# Fitting a minibinder to the small subunit of ethanolamine ammonia-lyase

The surface covered by this binder was an arginine-rich stretch of helices and loops, interspersed with nonpolar side chains, on the small subunit of ethanolamine ammonia-lyase from Hyphomicrobiales. All structures and binding changes described here were computational predictions, not experimental observations.

Target sequence: MQDDRPDRGDQFPDESGGLAHLRRFTPARIGLGRVGSGQSTTATLNFRADHARARDAVHIPLDFAPLEEALGSQGWSVVHLRTAVKDRSEYLRRPDLGRRLSQEARALLQGQAMGSDVVMMAADGLSSSAISGNLTPLAARLRVLLLARRLTLGPFVLVEQGRVAIGDEIGELLNARLGIVLIGERPGLSAADSLGAYITWQPRIGAMDSHRNCISNIRAAGLPIEDAAKQIDDLVSRALSHAMTGVALNDRCSRLAPASVTNSESSPKASSSEAGTASREENTSM

Starting minibinder, 87 residues: MEEINEIEVEEEFWSVLFLALIVAEEEDNDDLIKLILKSMEIFDKKFYSPEALKKIRSKVSEILRAIDNGEDTSEIVKELKEILKNN

A model of the two together, with the target as the first chain:
């Protein structure tokens, strides 16, 4: 297929059914399609509030020191890196530079490949406040869930001025089985101050976005931390079990069952514990 | 052309809109500020194809280059308004 959106596409944007279909093709877009329903007249009609919020995304720098301290106290080994971007203005002008490590950061990692099951990464992205408010509680919950699966965790990598694909170079250098990038989503009417989580099997420079799964709108008023952690944990289990992420993983899970198997939320009590992992729930009907 | 890197398309779209907003403020260009905010609002309310996002990004980049070069932006602004109206 040349393009996910052929010329006849104007019909799909006008209908809600098309939105549900398209969410499986663009992980980051899932939040945008549903966020439009938050079209309360207050948010839609306030150009000055939208202007101020957009400006804050550029001007409010992320302070990494408290994040490093909090993550360290949770038991993470923390590494703080920078991309090739020199400042916030260049971050906006040169998205490509936010997808590659600085020479110093690359040199630091090139002796440290450990082959962990999961490497966690976080970048300020387009919303520093989303990271400041949500990162450490989400990281604490994920650490508990992932260690309960007996997965090995690499360092927690904090990246200044990073884009989603920075996780590909970092994950490659660390030889990660899964890379998870937590990143501030763009400020918007209803997605402001939220995190996106991008999960990629065997991240490598050149990885395509169709090879990632995304959980978006992570914030108290959106997808709350506890629910987000459970969804990420379920995705990690399924991704490791199938050795893939992205559209391919979605397709495999959709074909297995319409309701009972593809549901990441699990509260089975009688047959197996509520900690029911996707590996246990991953019915062999592949 | 195989797959579209949809996250990259969105990252680049929003990045150029925020940059354009900064530039428009530096120019005291209220009409451009309103146009950029309108573009952000429309995207929040409607699902846009990656092709539409690329088209809008390209036009905003043209406006930014014209401003940087001290050139007139009137026609490019009209083209952007037309793209927004039709998408």
């Amino acid at each position: 297929m040349q393009d996910d959106r052929p010329d006849r596409g104007d019909q799909f944007p006008d209908e809600s059914g098309g939105l549900a279909h398209l969410r499986r093709f663009t992980p980051a877009r899932i939040g945008l399609g549903r966020v439009g329903s938050g079209q309360s007249t207050t948010a839609t009609l306030n150009f000055r509030a939208d202007h101020a919020r957009a400006r804050d995304a550029v001007h409010i720098p992320l302070d990494f020191a408290p994040l490093e301290e909090a993550l360290g106290s949770q038991g993470w080994s923390v590494v703080h890196l920078r991309t090739a971007v020199k400042d916030r203005s260049e971050y906006l002008r040169r998205p490509d530079l936010g997808r590659r490590l600085s020479q110093e950061a690359r040199a630091l990692l090139q002796g440290q490949a450990m082959g962990s099951d999961v490497v966690m990464m976080a970048a300020d992205g387009l919303s520093s406040s989303a990271i400041s408010g949500n990162l450490t509680p989400l990281a604490a919950r994920l650490r508990v869930l992932l260690l309960a699966r007996r997965l090995t965790l690499g360092p927690f990598v904090l990246v200044e001025q990073g884009r989603v694909a920075i996780g590909d170079e970092i994950g490659e250098l660390l030889n990660a089985r899964l890379g998870i990038v937590l990143i501030g989503e763009r400020p918007g009417l209803s997605a402001a101050d939220s995190l996106g989580a991008y999960i990629t099997w065997q991240p490598r420079i050149g990885a395509m976005d169709s090879h990632r799964n995304c959980i978006s709108n992570i914030r108290a008023a959106g997808l709350p931390i506890e629910d987000a952690a459970k969804q990420i944990d379920d995705l990690v289990s399924r991704a490791l079990s199938h050795a893939m992420t992205g559209v391919a993983l979605n397709d495999r899970c959709s074909r297995l069952a319409p309701a009972s198997v593809t549901n990441s939320e699990s509260s089975p009590k009688a047959s197996s514990s509520e900690a029911g992992t996707a590996s246990r729930e991953e019915n062999t009907s592949m | 052309m195989e797959e579209i890197n949809e996250i990259e398309v969105e990252e680049e779209f929003w990045s150029v809109l925020f940059l354009a907003l900064i530039v428009a403020e530096e120019e005291d260009n209220d009409d451009l500020i309103k146009l950029i905010l309108k573009s952000m609002e429309i995207f929040d309310k409607k699902f846009y194809s990656p092709e539409a996002l690329k088209k809008i990004r390209s036009k905003v980049s043209e406006i930014l280059r014209a401003i940087d070069n001290g050139e007139d932006t009137s026609e490019i602004v009209k083209e952007l308004k037309e793209i927004l109206k039709n998408n």

Each variant introduced a replacement into the working design, the best binder up to that point.

## The first helix and its leading loop

Binder Glu12, in the first helix, lay against target Pro95 and formed a salt bridge with target Arg99. The Glu12→Leu variant underperformed severely in silico. No reliable binding arrangement emerged, plausibly because leucine could not pair with the arginine's charge.

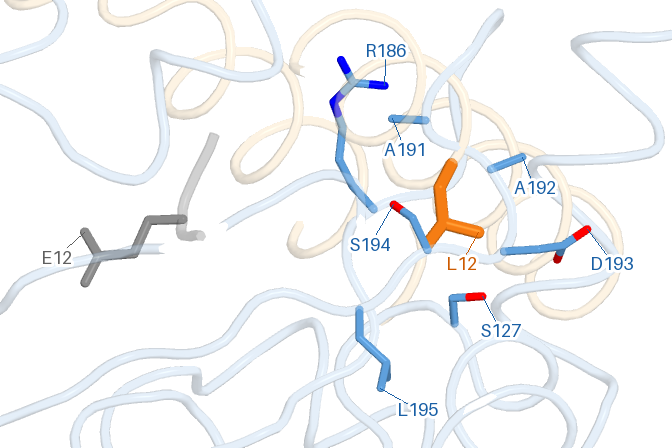
Glu12→Leu, with the old side chain gray, the new one orange and target residues, including Ser127, Arg186 and Asp193, blue. Dashes in these pictures mark polar contacts in a single prediction; the text goes by what most predictions agree on, which may be fewer bonds.

Asn5→Asp altered a loop residue that touched target Met208 and Asp209 and hydrogen-bonded to the latter's backbone. Predicted performance was about level, and Asn5 stayed. Aspartate kept these contacts in a different pose, so its proximity to another negative charge was apparently tolerated.

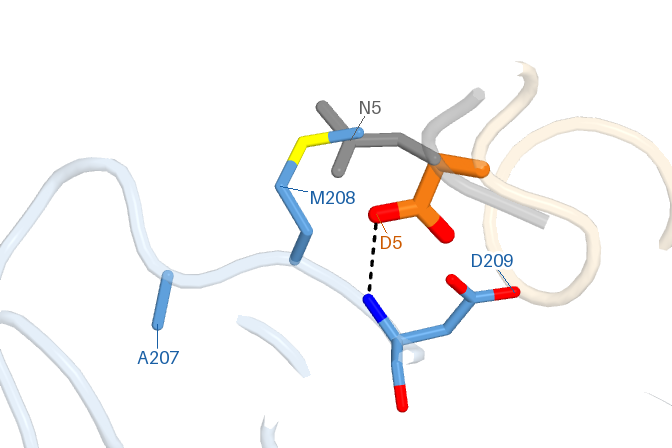
Asn5→Asp beside target Ala207, Met208 and Asp209.

Glu10→Leu changed a first-helix residue with no persistent target contact. In silico, the variant underperformed by a wide margin. It could not be placed confidently on the target, a result that the old contacts did not explain.

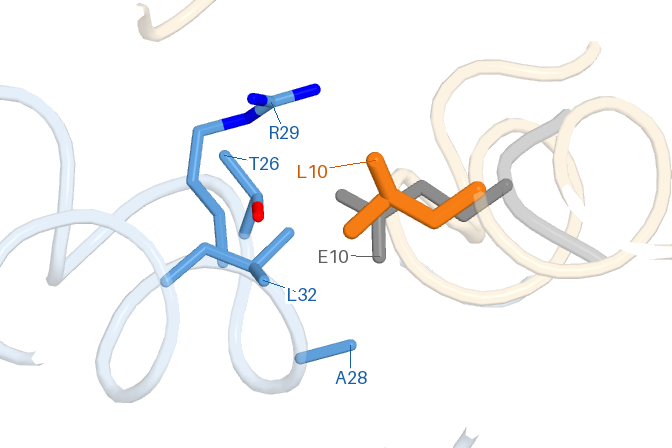
Glu10→Leu with target Thr26, Ala28, Arg29 and Leu32.

Binder Glu8, early in the helix, formed a salt bridge with target Arg99 and bonded through its backbone to the like-charged target Asp209. Glu8→Tyr underperformed in silico. In an altered pose, tyrosine rested against target Arg99 and Ala165, but this packing probably could not repay the lost polar interactions.

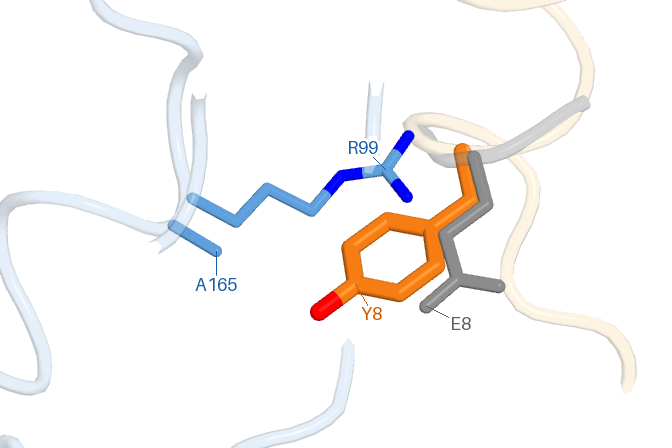
Glu8→Tyr beside target Arg99 and Ala165.

## The body of the helices

Farther along the first helix, Ile22→Tyr replaced a side chain that touched target Val58. This variant outperformed the starting binder in silico and became the working design. The pose changed, and tyrosine met target Arg55 and His59. Aromatic rings pack well against the flat groups of arginine and histidine, which may explain the gain.

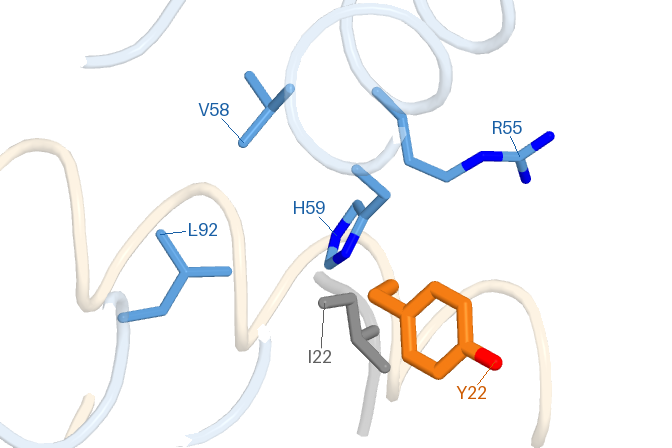
Ile22→Tyr among target Arg55, Val58, His59 and Leu92.

One turn earlier, binder Phe18 nestled against target Ala54, Arg55, Val58 and Pro187. Phe18→Glu greatly underperformed the working design in silico, yielding no dependable pose. Despite the nearby arginine, this patch was largely nonpolar, and burying a carboxylate there would probably be costly.

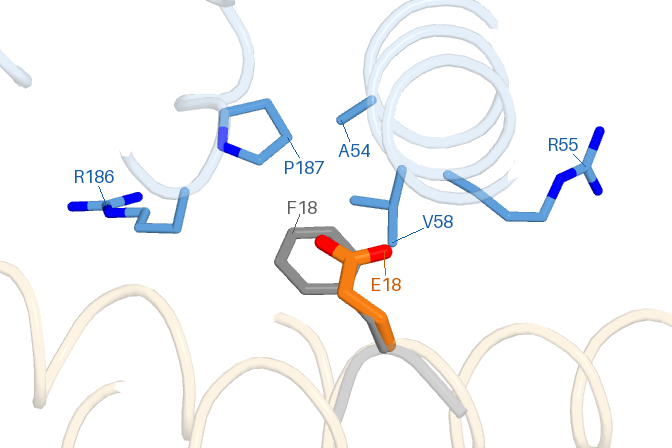
Phe18→Glu with target Ala54, Arg55, Val58 and Pro187.

Asp68→Glu lengthened a third-helix side chain that made no lasting contact with the target. The variant roughly matched the working design in silico and was not kept. Glutamate also stayed unengaged, consistent with a peripheral position, although the pose shifted and binder Phe18 lost touch with target Arg55.

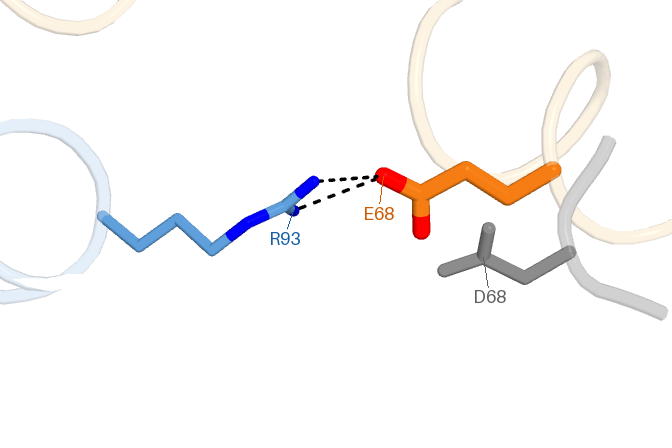
Asp68→Glu with target Arg93.

## Around target Arg163, Val164 and Asp209

In the leading loop, binder Ile7 contacted target Val164, Tyr198 and Asp209, and its backbone hydrogen-bonded to that aspartate. With Ile7→Tyr, the binder underperformed in silico. Tyrosine kept the backbone bond and reached target Cys214 and Lys269 in a new pose, but left Val164. The ring may have been too bulky for the original site.

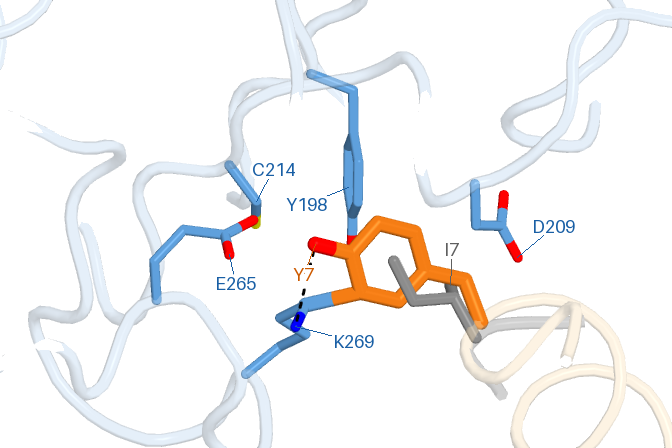
Ile7→Tyr among target Tyr198, Asp209, Cys214 and Lys269.

Glu11→Ser shortened a first-helix residue that paired with target Arg99, leaned on Arg163 and hydrogen-bonded to the backbone of Val164. The variant underperformed in silico. The binder sat differently, with serine making only a hydrogen bond to target Arg163, which suggested that glutamate's reach, charge or both mattered.

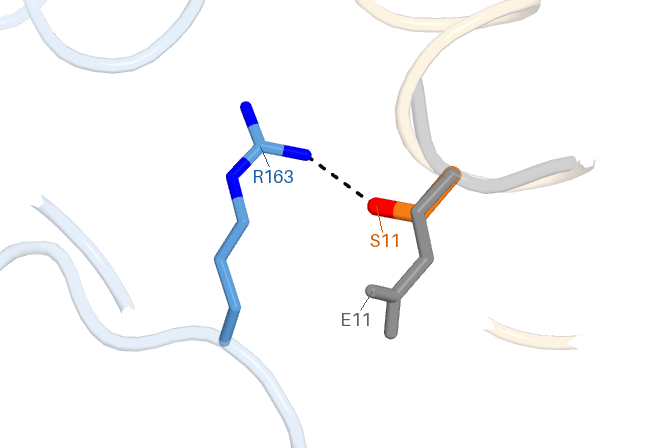
Glu11→Ser beside target Arg163.

Ile7→Thr changed the loop residue lying against target Val164, Tyr198 and Asp209. Computed performance was essentially unchanged, and Ile7 remained. Threonine, branched like isoleucine, preserved the Val164 and Tyr198 packing and the backbone bond while adding a hydrogen bond to Asp209. That addition may have offset the bonds to Asp209 that binder Asn5 and Glu8 lost as the pose shifted.

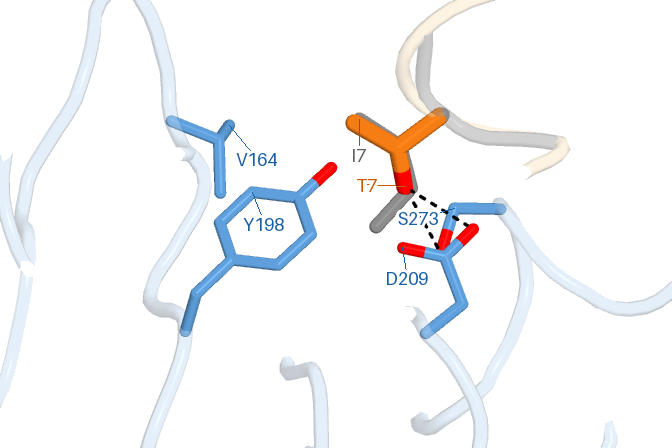
Ile7→Thr among target Val164, Tyr198 and Asp209.

Binder Ser15, in the first helix, touched target Leu92 and hydrogen-bonded to target Arg163. Ser15→Tyr underperformed drastically in silico. No convincing complex was predicted, probably because a large ring could not fit where the small hydroxyl had been.

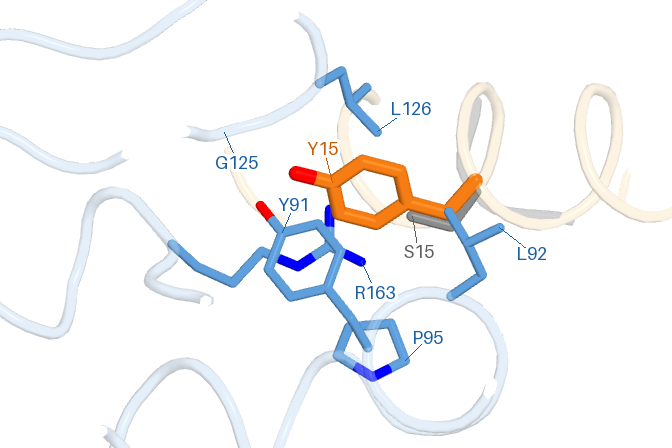
Ser15→Tyr with target Leu92, Pro95, Leu126 and Arg163.

## The far end of the first helix

Val23→Ile enlarged a binder residue that had no consistent target partner. The variant outperformed the working design in silico and took its place. Isoleucine had no steady partner either, so direct contacts did not explain the gain. The pose differed, perhaps through altered packing within the binder.

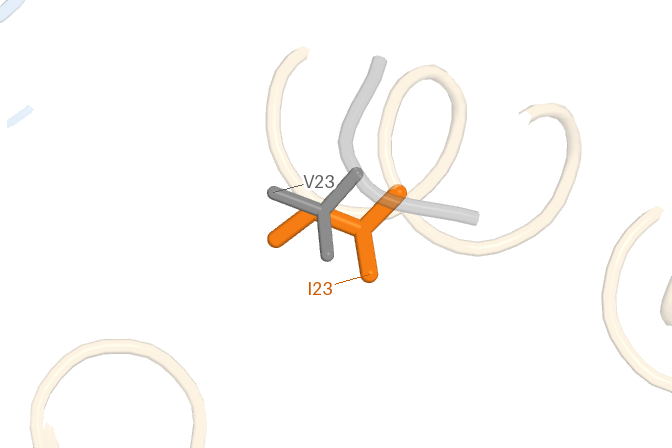
Val23→Ile, with no target residue near enough to be drawn.

With Ile23 in place, Tyr22→Ile exchanged the ring lying against target Arg55 and His59 for the original side chain. This reversion underperformed in silico. Isoleucine only grazed target Leu92 in a changed pose, supporting the inference that tyrosine's contacts still contributed.

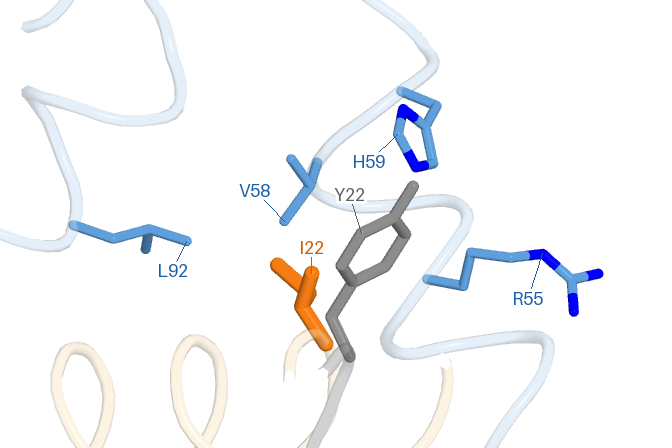
Tyr22→Ile among target Arg55, Val58, His59 and Leu92.

## The rim and the target's Arg99 patch

Binder Ile4, in the leading loop, just brushed target Met208. The Ile4→Ala variant underperformed the working design in silico. Alanine made similarly faint contact in a different pose, leaving the loss unexplained.

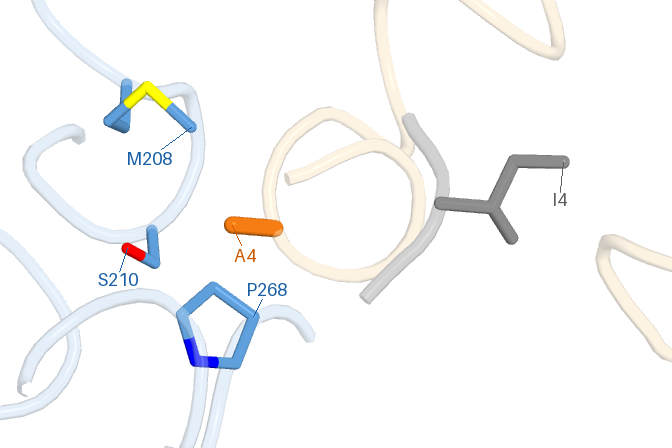
Ile4→Ala with target Met208, Ser210 and Pro268.

Phe43→Tyr added a hydroxyl to a second-helix residue that had touched target Arg29 at the start but now lacked a regular partner. In silico, this variant underperformed. The pose changed and tyrosine skimmed target Arg186, too little contact to account for the result.

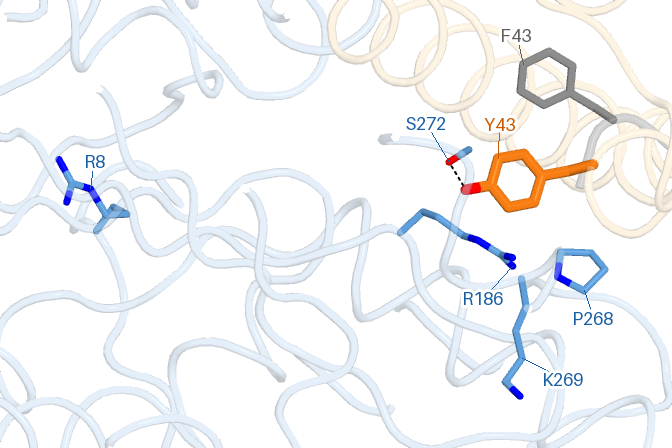
Phe43→Tyr with target Arg8, Arg186, Pro268 and Lys269.

Glu11→Asp shortened the binder acid that engaged target Arg99, Arg163 and the Val164 backbone. It underperformed the working design in silico. In a different pose, aspartate formed salt bridges with both arginines but, like serine, lacked the bond to Val164. Together, these variants suggested that charge alone was insufficient without the length to reach that backbone.

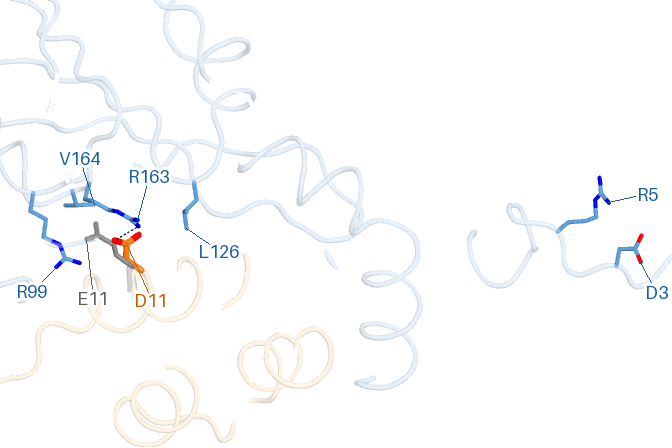
Glu11→Asp among target Arg99, Leu126, Arg163 and Val164.

## The interface as a whole

The best design carried Ile22→Tyr + Val23→Ile. It far outperformed the starting binder in silico, and its interface was predicted with confidence.

Final sequence: MEEINEIEVEEEFWSVLFLALYIAEEEDNDDLIKLILKSMEIFDKKFYSPEALKKIRSKVSEILRAIDNGEDTSEIVKELKEILKNN

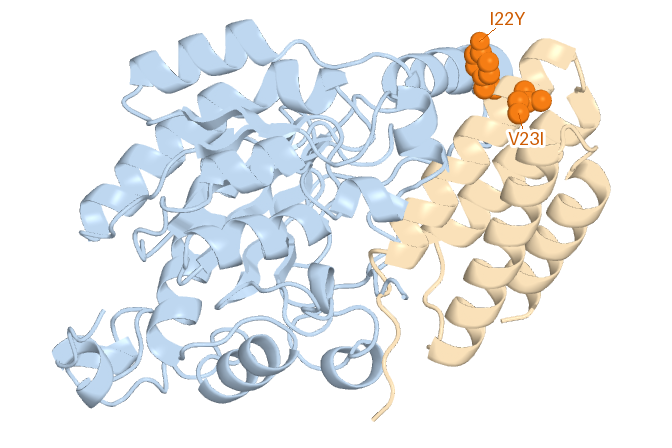
The final complex, with the target pale blue, the binder pale orange and the side chains from Ile22→Tyr + Val23→Ile as orange spheres.

The predictions favored a first helix that began with acidic side chains. Binder Glu8, Glu11 and Glu12 gathered around target Arg99, with Glu11 long enough to reach the target's Val164 backbone. In the final complex, binder Glu10 also paired with target Arg29, a possible clue to its earlier sensitivity. Farther along, the preferred residues were a small, polar Ser15 beside target Arg163, a nonpolar Phe18 against target Ala54, Val58 and Pro187, and an aromatic Tyr22 against target Arg55 and His59, followed by Ile23. Binder position 7 suited a compact, branched side chain, either isoleucine or threonine.

The same predictions argued against removing the early helix's acids, shortening Glu11, placing bulky rings at binder positions 7 or 15, or putting a negative charge at position 18. They also favored keeping binder Ile4 and Phe43, since scant contact with the target did not make a residue safe to replace.